Researcher: What surface does this minibinder cover on its target, antitermination protein Q from Xenorhabdus? These are the chains.

Target: MRDIQQVLVRWGGWSSNLTNVGWSPIAAGFSGLLPANGDNRLTCSDEDGLIVDLCVARLQAIGQSEELEYLQQHYIRGRSKREIARDAYVSESLVRHRMQVAESFIAGCLDMLGIQLDMDVSVKKQSIRR

Starting binder: MSEEEKREKRRKKLAMLLKTAVRYKSDELAEIVKELLRKYYGIEAEEEIKEIEEEEKNVIPTVNPEKARKILRRLVEEAIEKLKKEEQ

Here is the predicted structure of the unmutated complex.
Amino acid sequence: MRDIQQVLVRWGGWSSNLTNVGWSPIAAGFSGLLPANGDNRLTCSDEDGLIVDLCVARLQAIGQSEELEYLQQHYIRGRSKREIARDAYVSESLVRHRMQVAESFIAGCLDMLGIQLDMDVSVKKQSIRR
Amino acid sequence: MSEEEKREKRRKKLAMLLKTAVRYKSDELAEIVKELLRKYYGIEAEEEIKEIEEEEKNVIPTVNPEKARKILRRLVEEAIEKLKKEEQ
Repeated sequence: MRDIQQVLVRWGGWSSNLTNVGWSPIAAGFSGLLPANGDNRLTCSDEDGLIVDLCVARLQAIGQSEELEYLQQHYIRGRSKREIARDAYVSESLVRHRMQVAESFIAGCLDMLGIQLDMDVSVKKQSIRR
Repeated sequence: MSEEEKREKRRKKLAMLLKTAVRYKSDELAEIVKELLRKYYGIEAEEEIKEIEEEEKNVIPTVNPEKARKILRRLVEEAIEKLKKEEQ
């Protein structure tokens, strides 16, 4: 059983590497954007990233593009939920709720696929104590 | 894991590569994966491709599509090599 927040942290790092790193090797090296590696963000393998991205993108297919936008702002761009709420003119509580629903949806999609992820060794939830 | 479970996992990986190829509009890679599914698993994926295209019609990619297609090509090439080795 996966900790979906830890999955999305890694997906966010993976996605940001594919959007943030300009492809120009000269510009990257010159600007000091050879980040202290990965900007110290957790990431994942390309296989895992593509699989998670397919599940995340299904939010658009079911009409939950607003929730997808919240996930992208938080997990890819590093914005706080308060900042997201301010910019969207909604309460922080609503942002948290919509994100929780979206996260549960993605976790369900991943479970239905029945595919093991490379990251599973790192994101598997601890057994419930009691 | 049994050999049958390993074979099923590879089939699932091919199915996911097909969906990814359709999402990032790589017709070449989609055709390649379609033929791999047909050749090695007897699966005719034509209707699945149509369904994926309809589902993904309005999806805006999160990652740079050119970079995603490069990743996808590498993964498809790895899958081809793995499947060919298993024939031997």

Modeller: It covers a mostly helical surface, where the target's hydrophobic L18, L50 and L54 lie among the acidic D46, E47 and D53, and it extends to a loop carrying I115 and Q116. Every structure and effect on binding discussed here is inferred by computation, not measured. Each variant is compared with the best design so far, the current lead.

Researcher: What does I71→L do in the binder's fourth helix?

Modeller: It is predicted to be tolerated, with no real change, so the starting design stays. Like isoleucine, leucine rests against the target's L18 and D46. It no longer reaches L50, which suggests that this contact is dispensable.

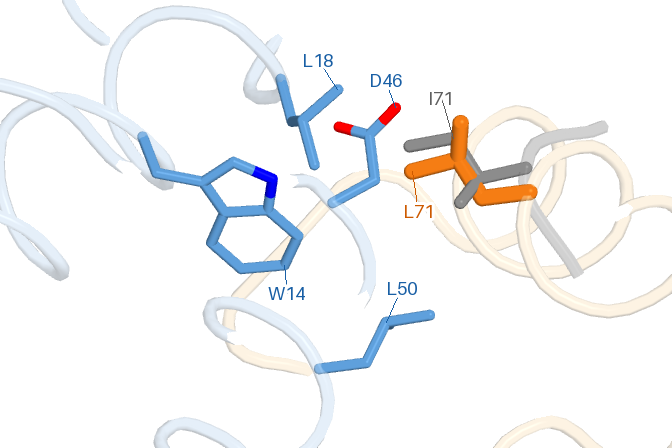
I71→L near target W14, L18, D46 and L50, with the old side chain gray, the new one orange and target residues blue. In every panel, a dashed line is a polar contact in that particular model; the description keeps to bonds found in a majority of the models.

Researcher: And V63→Y, in the loop before that helix?

Modeller: That comes out behind in the prediction. Valine nestles against the target's W14, S15 and L18, whereas tyrosine only grazes S15 and D53. The binder's nearby V59 and T62 also lose contacts, so the aromatic ring may be too bulky here.

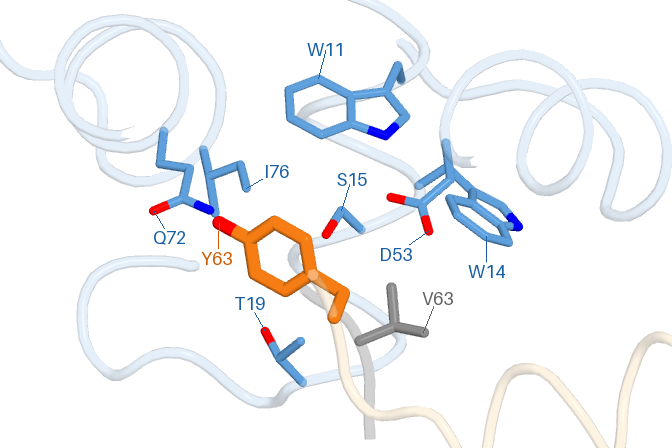
V63→Y with target W14, S15, T19 and D53.

Researcher: How about a smaller ring there, V63→P?

Modeller: Proline is predicted to be severely damaging. The binder cannot be placed reliably, so there are no new contacts to interpret. Proline restricts the backbone and removes its amide hydrogen, which could upset the loop shape that presents valine to the target.

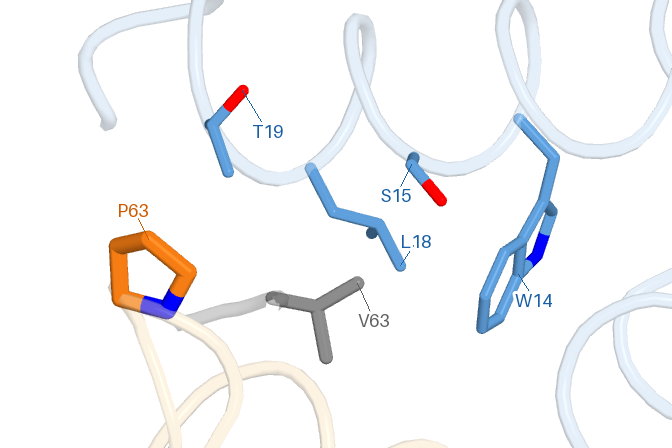
V63→P laid onto the earlier design's pose, beside target W14, S15, L18 and T19.

Researcher: What if V63→Y is paired with K12→I in the first helix?

Modeller: The pair falls behind in the prediction. Isoleucine settles against the target's I115, which lysine only brushes, and tyrosine now lies against W14, L18 and D53. Yet binder V59 again loses target Q60, and binder T62 its hydrogen bond to target Q72. Both tyrosine variants share this disturbance, making it a plausible cause.

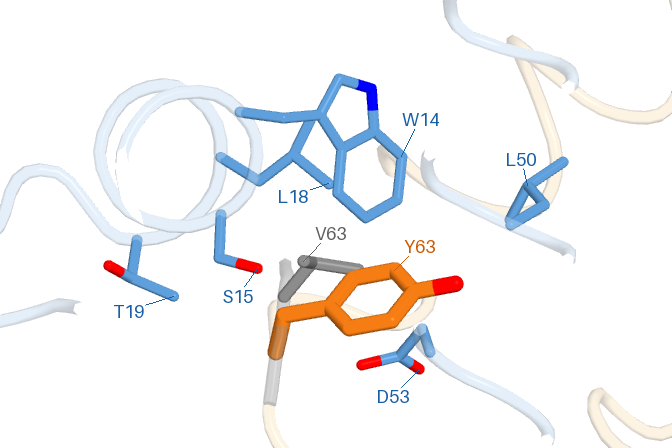
V63→Y among target W14, S15, L18 and D53.

Researcher: What happens with I60→A, also in the binder's loop?

Modeller: It comes out ahead in the prediction and becomes the current lead. This position hydrogen-bonds to target Q60 through its backbone, which alanine preserves. Binder V59 and T62 now meet target A57, and T62 trades its hydrogen bond to Q72 for one to D53. Although binder R23 and E55 lose salt bridges, the smaller side chain may let the loop sit better.

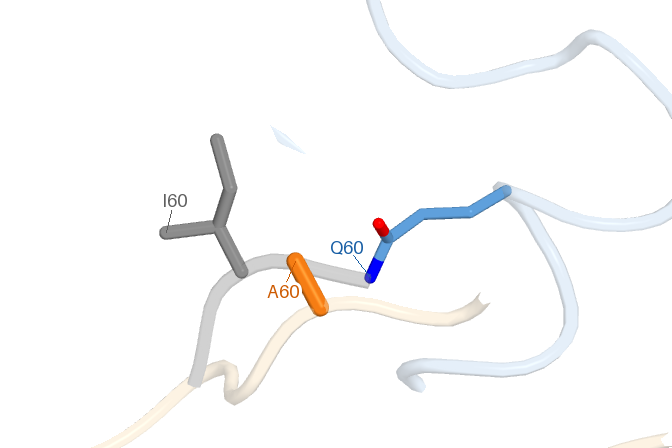
Binder substitution I60→A beside target Q60.

Researcher: With A60 kept, what about T62→Y in the loop together with I71→H?

Modeller: This variant lands far behind in the prediction. In the current lead, T62 bonds to target D53 and fits against A57 and L68, while I71 touches a patch including target L18 and L50. With both replaced, no dependable binding arrangement emerges, and their effects cannot be separated.

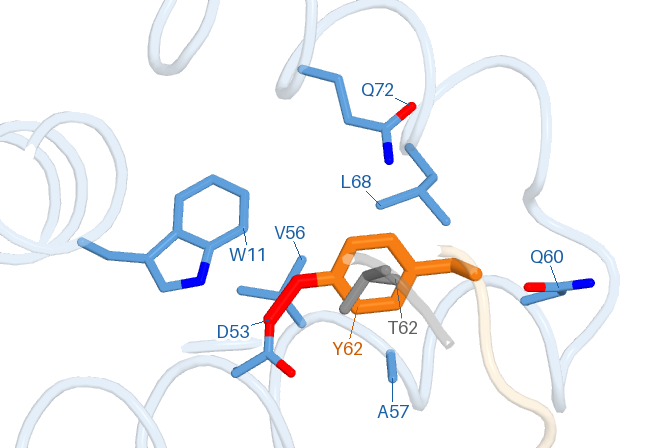
T62→Y with target D53, A57, Q60, L68 and Q72.

Researcher: And T62→V alone?

Modeller: It is predicted to be highly damaging. Valine is about threonine's size but has no hydroxyl to bond with target D53. It also loses the fit against A57 and L68, merely skimming S15, T19, Q72 and I76. The hydroxyl probably helps anchor the loop.

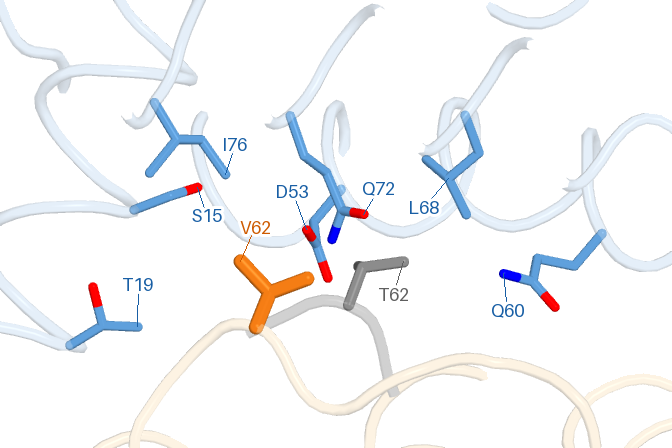
T62→V with target S15, T19, D53, Q72 and I76.

Researcher: What comes of T20→V in the first helix plus N64→T in the loop?

Modeller: The prediction puts them far behind, and the contacts do not explain why. Valine lies against target L50 just as threonine does, and binder position 64 stays at the fringe of the interface, near target L18.

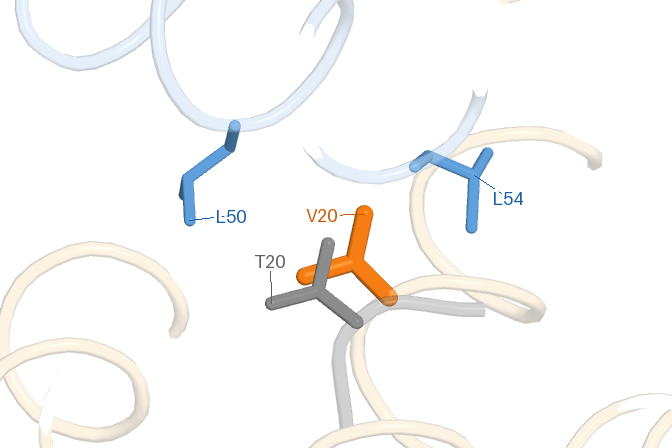
T20→V beside target L50 and L54.

Researcher: How does K9→Q fare, early in the first helix?

Modeller: It is predicted to be advantageous and joins A60 in the current lead. Lysine hydrogen-bonds to target Q116, while glutamine bonds to the backbone of G114 and Q116 and lies against I115 and Q116. Binder K12 and K13 gain contacts nearby. An uncharged side chain may let the helix settle more closely against this target loop.

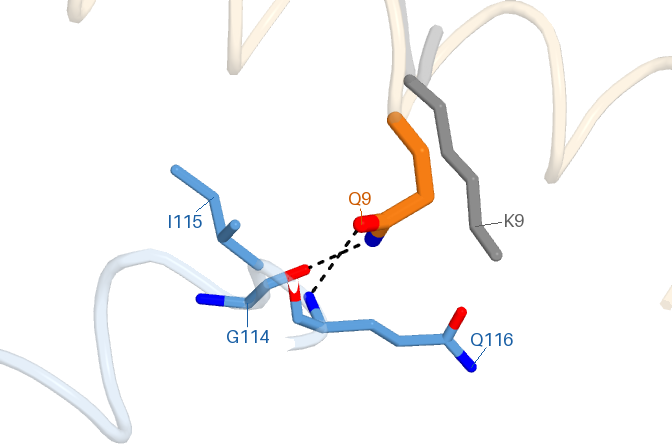
K9→Q with target G114, I115 and Q116.

Researcher: Farther along that helix, what about Y24→K?

Modeller: The prediction is essentially level, so tyrosine stays. Its hydrogen bond to target D53 disappears, and lysine hardly reaches that residue despite the opposite charge. Gains elsewhere, including a salt bridge from binder E55 to target R58, may compensate.

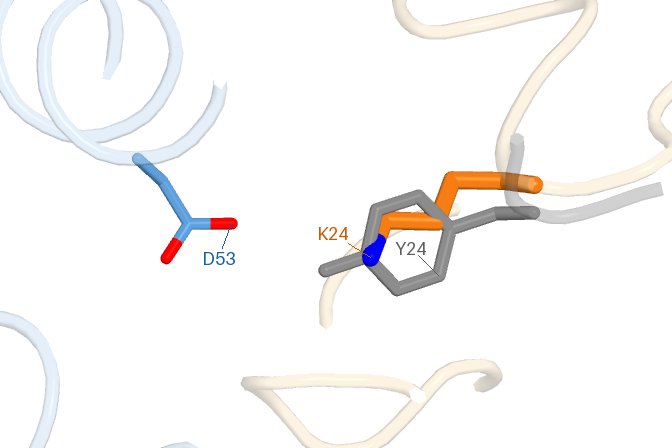
Y24→K beside target D53.

Researcher: Suppose K12→W comes with R74→K in the fourth helix?

Modeller: Together they are predicted to be tolerated, without advantage, and neither is kept. Tryptophan covers target I51, L113 and I115 but gives up lysine's hydrogen bonds to the target backbone, and binder Q9 loses its own as well. These changes may cancel. At position 74, lysine preserves the salt bridge to target D46.

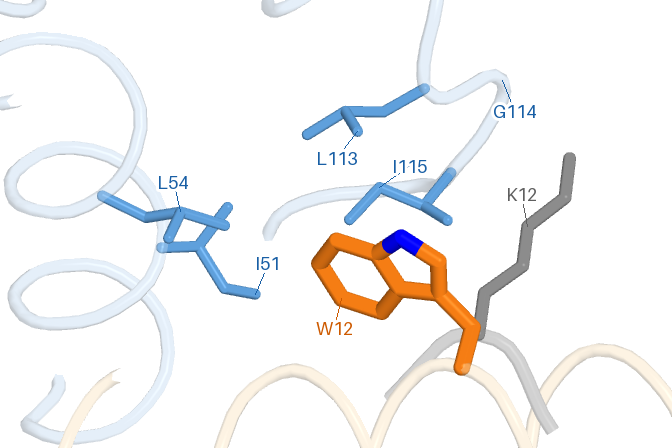
K12→W among target I51, L54, L113, G114 and I115.

Researcher: What about K19→A in the first helix with I71→K?

Modeller: This pair comes out ahead in the prediction, and both are carried forward. Alanine keeps the contact with target L54. K71 still lies along target L18 and D46, leaving L50 but adding a salt bridge to D46. Lysine's hydrocarbon stem and charged tip plausibly suit this border between greasy and acidic surface, though neither substitution can be credited alone.

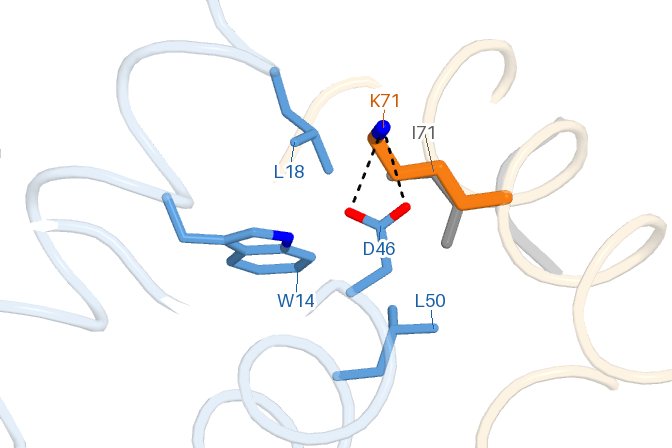
I71→K with target W14, L18, D46 and L50.

Researcher: On that background, what does T20→I do?

Modeller: It makes no appreciable difference to the prediction, and threonine remains. Isoleucine touches target L54 as well as L50, while binder K12 and R23 each lose hydrogen bonding to the target backbone. Since a branched hydrophobic residue is accepted here, N64→T becomes the likelier cause of the earlier setback with T20→V.

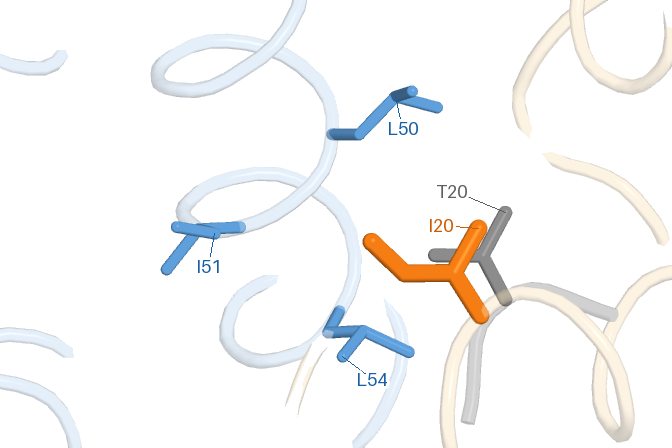
T20→I near target L50, I51 and L54.

Researcher: And K13→Q, in the same helix?

Modeller: That substitution is predicted to be damaging. Lysine forms a salt bridge with target E47, runs along I51 and I115, and bonds to the backbone of Q116. Glutamine only brushes E47 and I115, suggesting that both reach and positive charge matter.

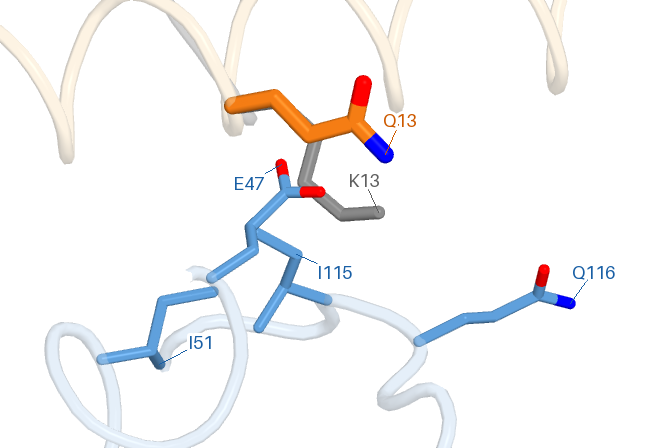
K13→Q with target E47, I51, I115 and Q116.

Researcher: What about E56→Q in the third helix?

Modeller: It comes out even in the prediction and is not adopted. Glutamate has only glancing contact with target L54 and R58, and glutamine with L54, so this charge appears to contribute little.

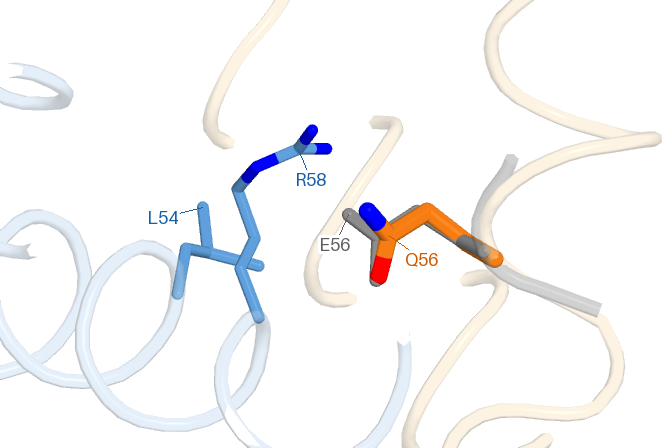
E56→Q near target L54 and R58.

Researcher: Returning to binder position 9, how does Q9→L compare?

Modeller: Leucine is predicted to be tolerated but no better, so glutamine stays. It keeps contact with target I115 without glutamine's hydrogen bonds to the G114 and Q116 backbone. Those bonds therefore seem optional, and glutamine's advantage over lysine may come from packing or from removing the charge.

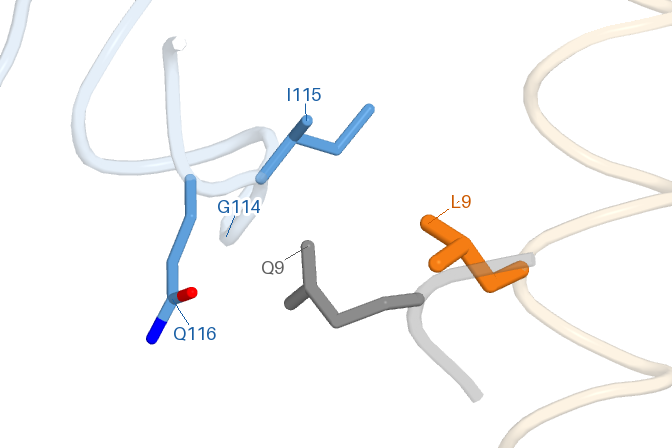
Q9→L beside target G114, I115 and Q116.

Researcher: What happens when A19→M accompanies A68→Q in the fourth helix?

Modeller: The variant drops behind in the prediction. Methionine meets target L54 as alanine does, and glutamine remains marginal, skirting W14 and L50 as well as L18. Binder K13 and R23 lose hydrogen bonds to the target backbone. Added bulk may shift the first helix, but either substitution could be responsible.

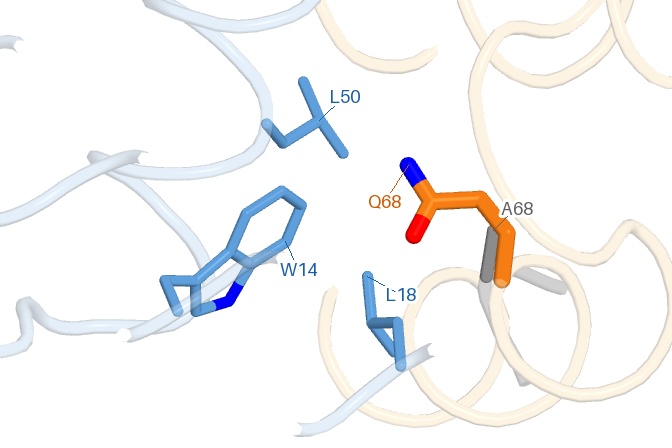
A68→Q near target W14, L18 and L50.

Researcher: And T20→S with R23→K, both in the first helix?

Modeller: Their predicted effect is neutral, leaving the current lead unchanged. Serine largely withdraws from target L50. Lysine loses arginine's contacts with target L54, but keeps the bond to the D53 backbone and adds a salt bridge to D53, which may balance the losses.

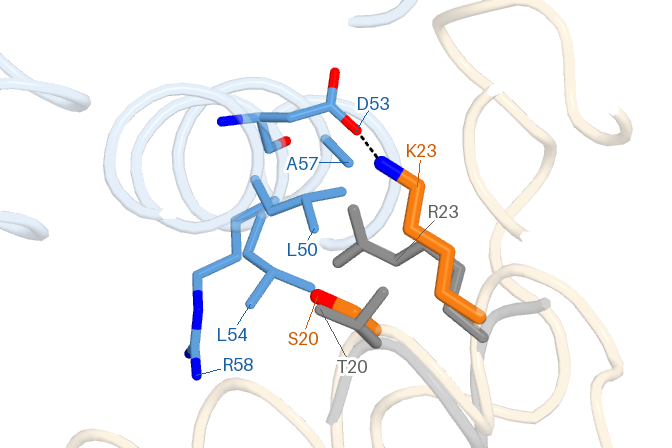
R23→K and T20→S with target L50, D53, L54, A57 and R58.

Researcher: Which design is best overall?

Modeller: The one carrying K9→Q, K19→A, I60→A and I71→K. It comes out far ahead of the start in the prediction, with a confidently modelled interface.

Its sequence is: MSEEEKREQRRKKLAMLLATAVRYKSDELAEIVKELLRKYYGIEAEEEIKEIEEEEKNVAPTVNPEKARKKLRRLVEEAIEKLKKEEQ

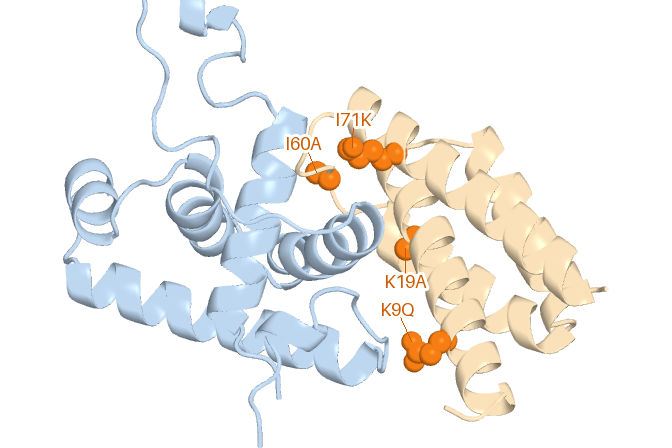
The whole final complex, with the target pale blue, the binder pale orange and side chains that differ from the start as orange spheres.

Researcher: So what does this target want from a binder?

Modeller: The predictions favor compact side chains in the binder's loop: alanine at 60, threonine at 62 with its hydroxyl toward target D53, and valine at 63 against target L18. They also favor positive charges facing the acidic residues, with binder K13 at target E47, and K71 and a basic residue at 74 near target D46, although K71 is supported only in combination with A19.

Along the first helix, binder M16, A19 and T20 cover the hydrophobic patch around target L50, I51 and L54, and an uncharged residue at 9 is preferred beside target I115. Binder positions 20, 24 and 56 appear more forgiving. The predictions argue against valine at 62, tyrosine or proline at 63, and glutamine at 13, and less certainly against threonine at 64 or enlarging 19 and 68 together.